# Fitting an antibody Fv to a FecCD-family permease

Burying a charged side chain costs it its water, and a binder has to offer something in return. This site posed that problem with a loop rich in lysine and arginine, next to strands where hydrophobic and charged residues intermingle. The target was a putative FecCD-family ABC transporter permease from Pseudomonadota, possibly a single domain of it.

Target sequence: MVFKNHGSAVHNGQDCSSGYEFSENLLKNIAIQVKSSNFRKGKDWKAVMGGLPILISIDDEVFLRGVLSGEEKLNKDDVVIADVKLIQTIEQNKIVNNYRAVNVIEHKKSSQICTF

Starting Fv: VH: QVQLTESGPGLVAPSQSLSITCTVSGFSLTIFAMHWVRQPPGKGLEWLVVIYRGGGTDYNSALKSRLSISKDNSKSQVFLKMNSLQTDDTAMYYCARGNQMSYWGQGTTLTVSS VL: DIELTQSPATLSVTPGDSVSLSCRASQSIDEDLHWYQQKSHESPRLLIKYANLRESGIPSRFSGSGSGTDFTLSINSVETEDFGMYFCQQDYSESDTFGGGTKLEIK

Here is the predicted structure of the unmutated complex.
Amino acid sequence: MVFKNHGSAVHNGQDCSSGYEFSENLLKNIAIQVKSSNFRKGKDWKAVMGGLPILISIDDEVFLRGVLSGEEKLNKDDVVIADVKLIQTIEQNKIVNNYRAVNVIEHKKSSQICTF
Amino acid sequence: QVQLTESGPGLVAPSQSLSITCTVSGFSLTIFAMHWVRQPPGKGLEWLVVIYRGGGTDYNSALKSRLSISKDNSKSQVFLKMNSLQTDDTAMYYCARGNQMSYWGQGTTLTVSS
Amino acid sequence: DIELTQSPATLSVTPGDSVSLSCRASQSIDEDLHWYQQKSHESPRLLIKYANLRESGIPSRFSGSGSGTDFTLSINSVETEDFGMYFCQQDYSESDTFGGGTKLEIK
């Protein structure tokens, strides 16, 4: 059994300064307002999370395929409720945030946001 | 420390194929997309191709029939192949990290000449 | 392909001047426009992403604006290290394109 701490890990004899993940956290049930209108696969989406502008990728394959095929009608300013993986890396002595939506729970149309 | 290093043959004859490798360190190819961009001497930048973290790809529409990109996540390497080289493929070839190309290698020169 | 037209081709200024560089797209690309700097004999450097988001480590004198087809990179009080080439790039379509570049040079 392999144990990992939050923060940093040593892998294959490399030290933490070599660019390994510093931290990985799962943020559950996060509301993300979509600001992109181009949803190509692999491309980051411009979004707002709790008032913070972010770039986020969608790693929920089922949801992403639904958006790309047109079965999921996602528009700018819609809200997606998802589990979000925050991957923090150390790059040139700076902490860099990488956001991934890994499990999309709900899609709310922008016309419905005021009901909450 | 993030590093990207391109390596290639330097000089290739017309009609042959190009193979260039980008070797990366300081990050995982499972997290970031990788691009290839070229620059002919004294000219502007031309985007060639991207491979996304999950393996999907998009290609320059004018060059798509001649280009192939692949990667090996465990070796931290990205590979560019270009077929049917002509003299106007002479350029500096860069690899770059991220959907918005936040880190660039120093480039490797390809000369296509008899 | 989406064509990006940068103007002017060359911009000659004195350090301390404020300048604006233009990039026009042949069709709407929303905010999917990114700006790069390239100094002589160096690799390109990302300045601005998604029209107005400054990349980490880029001085605040650089700013971007625009959406749709018309985009501007502004440099407030040009410094001597700012001289070089500036490129815009779109990734709205599956085939990315760069503009032809604007050379920022000392007067």

All structures and outcomes here are unverified predictions from a structural model. Binder residues are marked HC (heavy chain) or LC (light chain) and numbered sequentially along each chain; unmarked residues are the target's. Each round edited the parent sequence, the best design up to that point.

## The strands and the edge of the site

Round 1 applied LC Y50L, and predicted binding strengthened. The CDR2 tyrosine had hydrogen-bonded to the D44 backbone and rested against L55. Leucine kept L55, leaned on K46 and hydrogen-bonded to it through its backbone, while LC N52 also reached K46. A branched aliphatic group probably suited the surface formed by L55 and the lysine's hydrocarbon stem. This became the parent sequence.

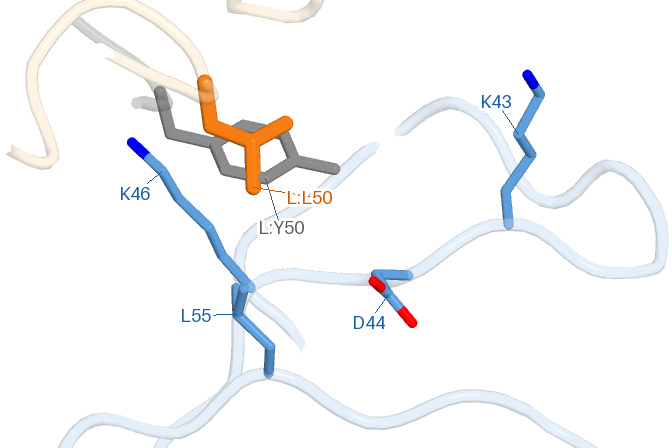
LC Y50L beside K43, D44, K46 and L55, with the old side chain gray, the new one orange and target residues blue. Throughout, dashed lines are the polar contacts of just the one model drawn; the text counts only contacts that most of the models share.

In round 2, HC F27L + LC D30Y + LC S56P left a weaker predicted binder. HC L27 found T89, but LC Y30 exchanged a hydrogen bond to S37 for packing against N38, and LC P56 lost a marginal contact with K94. The salt bridge from HC D58 to R40 also went, so the new packing may not have covered the polar losses.

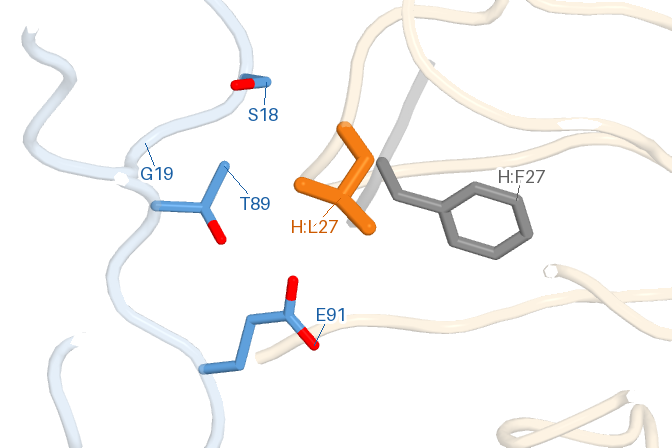
HC F27L with target S18, G19, T89 and E91.

With HC R53W + HC Q100E in round 3, computed affinity increased. The CDR2 arginine had bonded to S57 and D59, but sat against the like charge of R100. Tryptophan spread across G42, S57, D59 and R100 and still hydrogen-bonded to D59. HC E100 gave up a hydrogen bond to D44 and lay against that like charge, which makes the tryptophan the likelier source of the gain, though neither edit was tested alone. Both were carried forward.

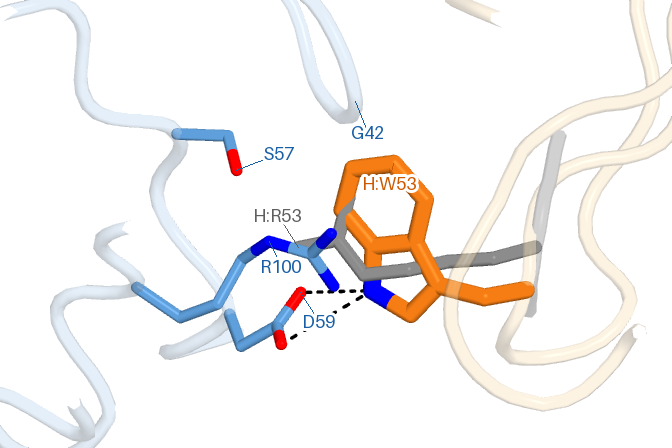
HC R53W with target G42, S57, D59 and R100.

Round 4 introduced HC G26R, and modelled binding held about steady. The glycine had only grazed Y20, and arginine merely brushed S18 and Y20, apparently finding no partner at this edge. The parent sequence stayed.

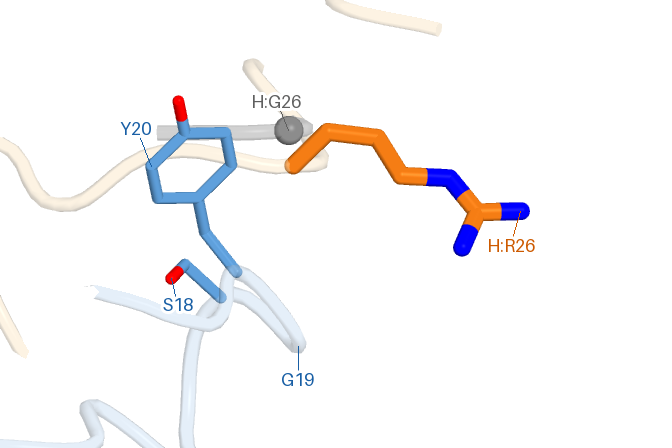
HC G26R near target S18, G19 and Y20.

## The light chain, from S37 to L55

In round 5, HC F32Y + LC D30I + LC L50F rendered the binder far less sticky in the prediction. The original residues had respectively rested on T89, hydrogen-bonded to S37, and covered K46 and L55. Isoleucine could not have kept those side-chain hydrogen bonds, but the variant could not be placed reliably, leaving the cause open.

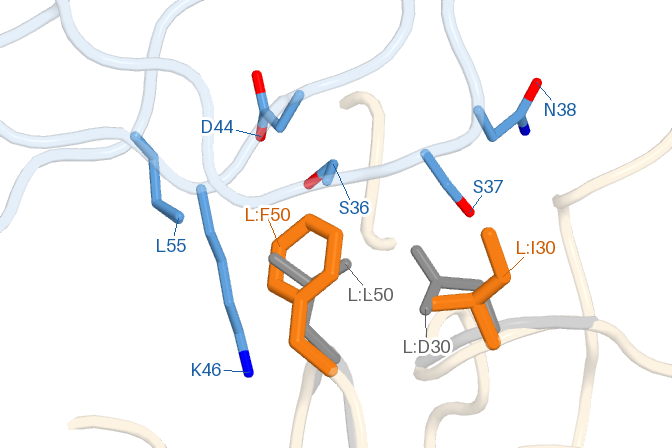
LC L50F and LC D30I, laid onto the earlier pose, with target S36, S37, N38, D44, K46 and L55.

When round 6 applied HC E100A + LC D32K, predicted binding weakened sharply. HC E100 had lain against D44, and LC D32 had hydrogen-bonded to N38. Again no dependable pose emerged. A lysine facing this basic loop may have been repelled, although the alanine could also have contributed.

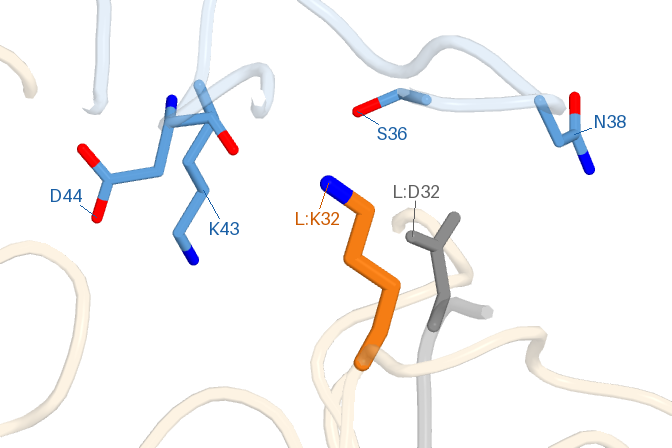
LC D32K with target S36, N38, K43 and D44.

Round 7, LC L50W + LC L53E + LC S93H, left a much weaker predicted binder. LC W50 still touched K46 and L55 but lost the backbone hydrogen bond, and LC E53 left the patch its leucine had covered. LC H93 no longer bonded to R40. The binder shifted, and HC I31 came away from I87 and R100, suggesting that the disturbance had spread across both chains.

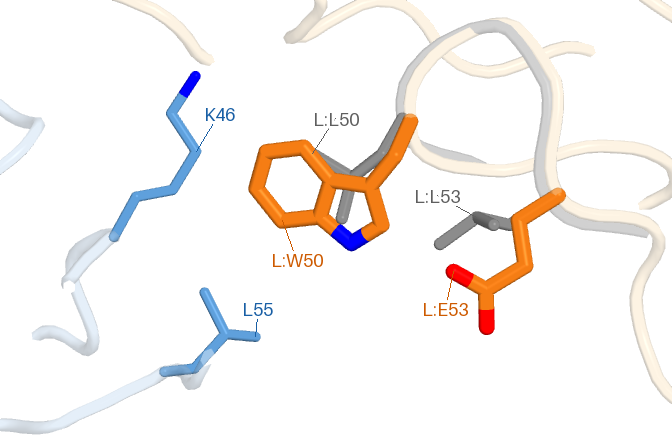
LC L50W and LC L53E with target K46 and L55, the old binder laid onto the new pose.

Following LC D91Y in round 8, computed affinity decreased. This CDR3 aspartate had formed a salt bridge with K43 and a backbone hydrogen bond to R40. Tyrosine only skimmed K41, K43 and D44, and the pose moved, taking HC Y52 and HC W53 off G42. As a lone edit, this was good evidence that K43 favored a carboxylate here.

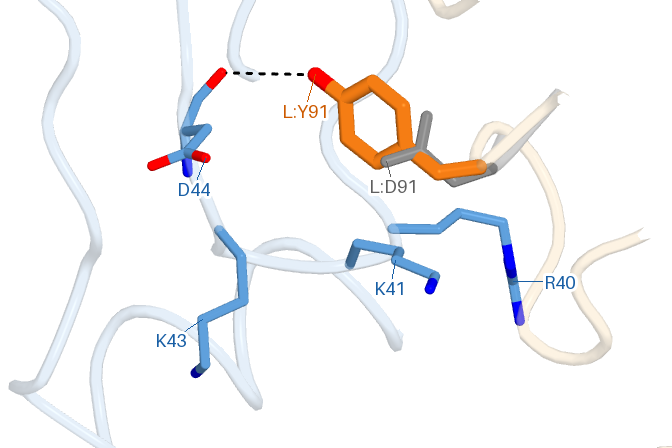
LC D91Y with target R40, K41, K43 and D44.

Round 9 introduced HC E100Q + HC Y103M + LC L50K, and modelled binding loosened. LC K50 gained a hydrogen bond to the D44 backbone, but gave up L55 and put a positive charge beside K46. HC M103 lost the tyrosine's hydrogen bond to E91. Restoring HC Q100 removed the like charge near D44 without recovering its earlier hydrogen bond, so that relief seemingly could not offset the losses.

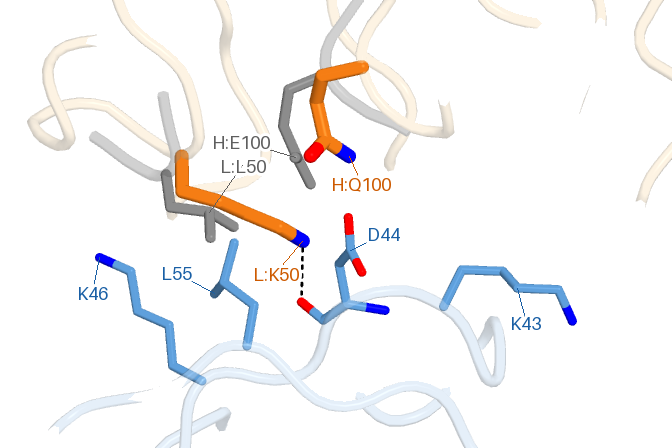
LC L50K and HC E100Q with target K43, D44, K46 and L55.

## The heavy-chain loops and their light-chain neighbors

In round 10, HC G26F + LC N52F made the binder far less sticky in the model. HC F26 made only glancing contact around S18 and Y20, while LC F52 forfeited the hydrogen bond to K46. The pose slid, with HC I31 leaving I87. Since HC position 26 had tolerated arginine, the lost asparagine is a reasonable suspect, though a rigid ring may behave differently.

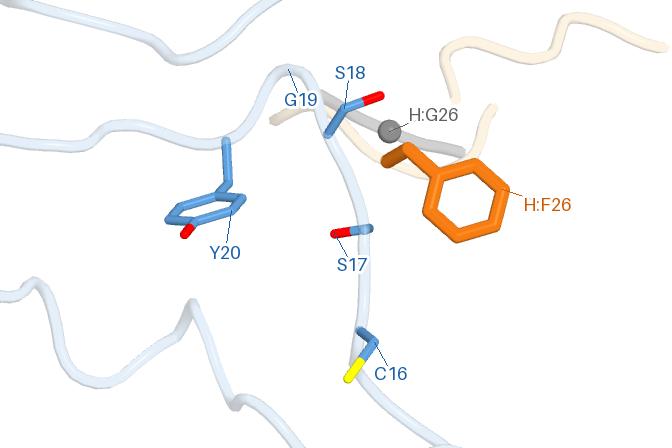
HC G26F with target C16, S17, S18, G19 and Y20.

When LC D30Q + LC D91W were applied in round 11, predicted binding weakened greatly. LC Q30 still bonded to S37, though no longer to its backbone. LC W91 lay against K43 but lost the salt bridge and the backbone bond to R40. LC D32 picked up K43, apparently an inadequate substitute, and the result echoed round 8.

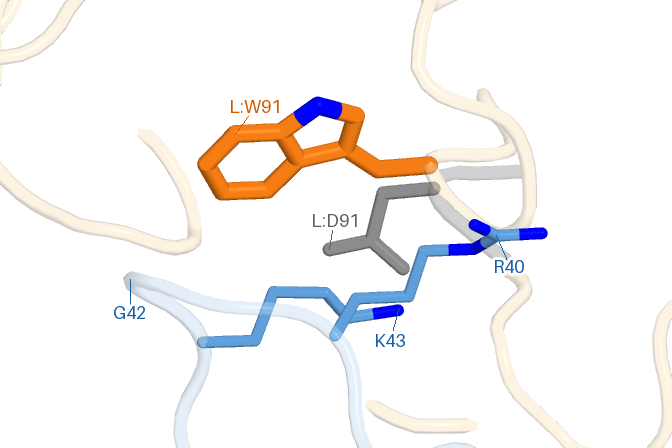
LC D91W with target R40, G42 and K43.

Round 12, HC W53Q + LC L53W + LC S93K, left a weaker predicted binder. HC Q53 scarcely reached R100, vacating the surface the indole had covered and dropping the bond to D59. LC W53 traded K46 for P53 and I54 while keeping L55, and LC K93 retained the backbone bond to R40. Removing the heavy-chain ring was the most plausible cost.

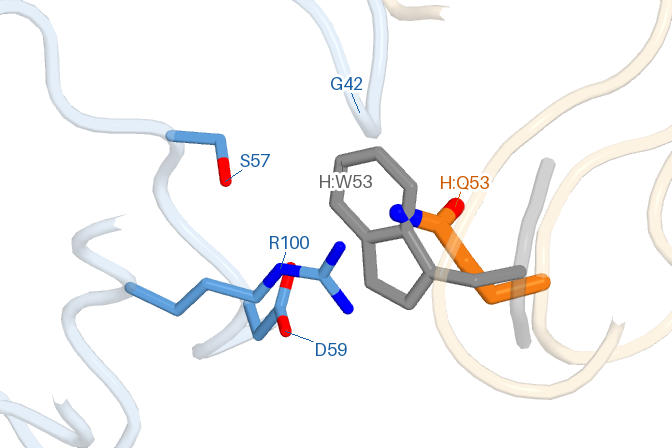
HC W53Q with target G42, S57, D59 and R100.

With HC G26A + HC F32W + LC R54L in round 13, computed affinity increased. Where the CDR1 phenylalanine had rested on T89, tryptophan lay across V96 and N98. HC A26 stayed peripheral, and LC position 54 made no lasting contact before or after, although nearby LC S56 gained a hydrogen bond to K94. The larger ring offered the most direct explanation, but was not isolated. All three edits entered the parent sequence.

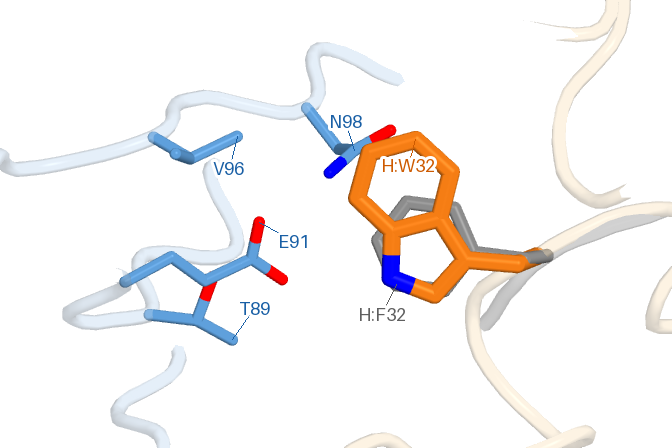
HC F32W with target T89, E91, V96 and N98.

## The light chain against the basic loop

Round 14 introduced LC D32E + LC S93Y + LC E94K, and modelled binding became far looser. The parent residues had hydrogen-bonded to N38, bonded to R40 through the backbone, and lain against R40, respectively. The variant had no trustworthy pose. Reversing a charge beside R40 was probably unfavorable, but the other edits could not be excluded.

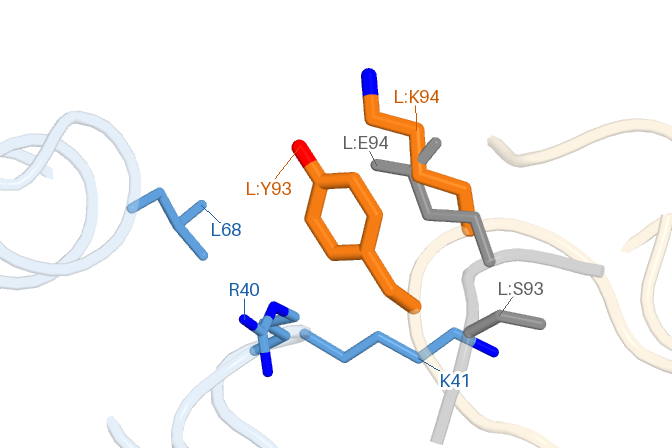
LC S93Y and LC E94K with target R40, K41 and L68.

In round 15, LC D32H + LC L50A + LC D96H rendered the binder much less sticky in the prediction. LC H32 bonded to S36 instead of N38, LC A50 no longer packed against K46, and LC H96 lost the salt bridge to K43. The pose shifted, and HC D58 let go of R40. Less charge complementarity and a smaller hydrophobic contact likely both mattered.

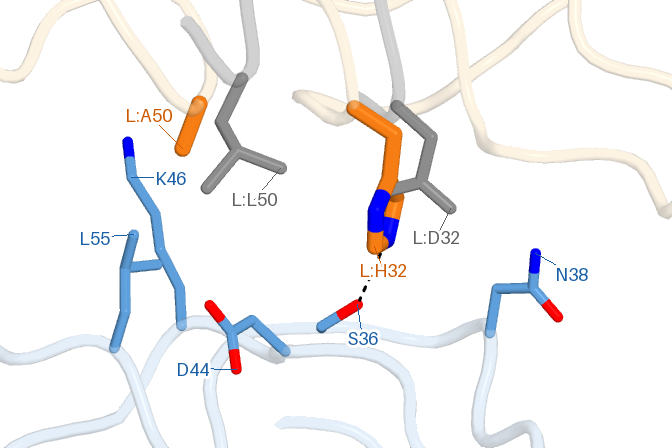
LC L50A and LC D32H with target S36, N38, D44, K46 and L55.

When round 16 applied LC L53V + LC Y92F + LC S93D, predicted binding weakened sharply. LC F92 and LC D93 preserved their predecessors' contacts with N38 and R40. The shorter LC V53 lost L55 and hardly reached K46, while HC I31 left F22 and HC W32 left V96. These changes only partly explained so large a drop.

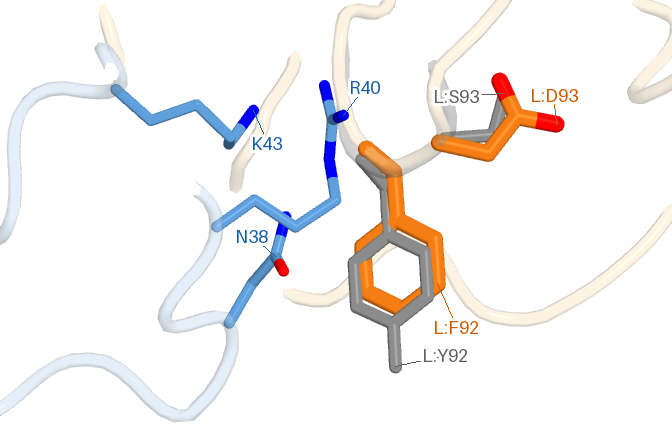
LC Y92F and LC S93D with target N38, R40 and K43.

## What the site asks of a binder

The best design came from round 13 and was predicted to bind far better than the start, with a confidently modelled interface. It carried HC G26A + HC F32W + HC R53W + HC Q100E + LC Y50L + LC R54L.

Final Fv: VH: QVQLTESGPGLVAPSQSLSITCTVSAFSLTIWAMHWVRQPPGKGLEWLVVIYWGGGTDYNSALKSRLSISKDNSKSQVFLKMNSLQTDDTAMYYCARGNEMSYWGQGTTLTVSS VL: DIELTQSPATLSVTPGDSVSLSCRASQSIDEDLHWYQQKSHESPRLLIKLANLLESGIPSRFSGSGSGTDFTLSINSVETEDFGMYFCQQDYSESDTFGGGTKLEIK

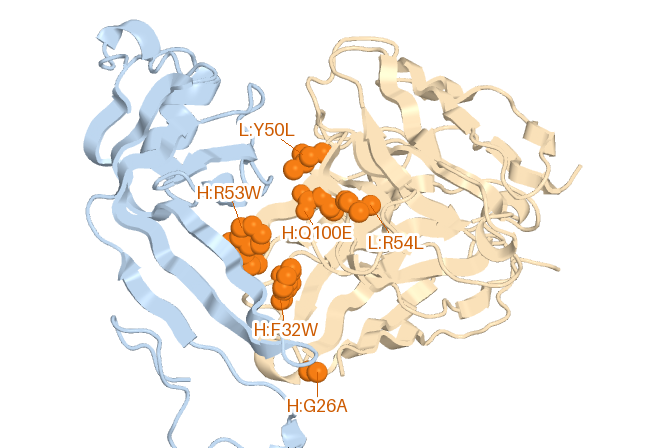
The final complex, with the target pale blue, the binder pale orange and side chains that differ from the start as orange spheres.

Along the basic loop, the predictions favor carboxylates: LC D91 and LC D96 for K43, HC D58 for R40, and LC D30 and LC D32 as hydrogen-bond partners for S37 and N38. Over K46 and L55 they favor medium-sized aliphatic side chains, LC L50 and LC L53, with polar LC N52 alongside. On the heavy-chain side they favor broad rings, HC W53 between G42 and R100 and HC W32 over V96 and N98, with HC R97 pairing with E91.

They argue against aromatics at LC position 91, positive charges facing the basic loop, and replacing either leucine with something bulkier, smaller or charged. Added bulk at HC position 26 showed no benefit. Only LC Y50L, LC D91Y and HC G26R were tested alone, so the other preferences remain inferences from combined edits and modelled contacts.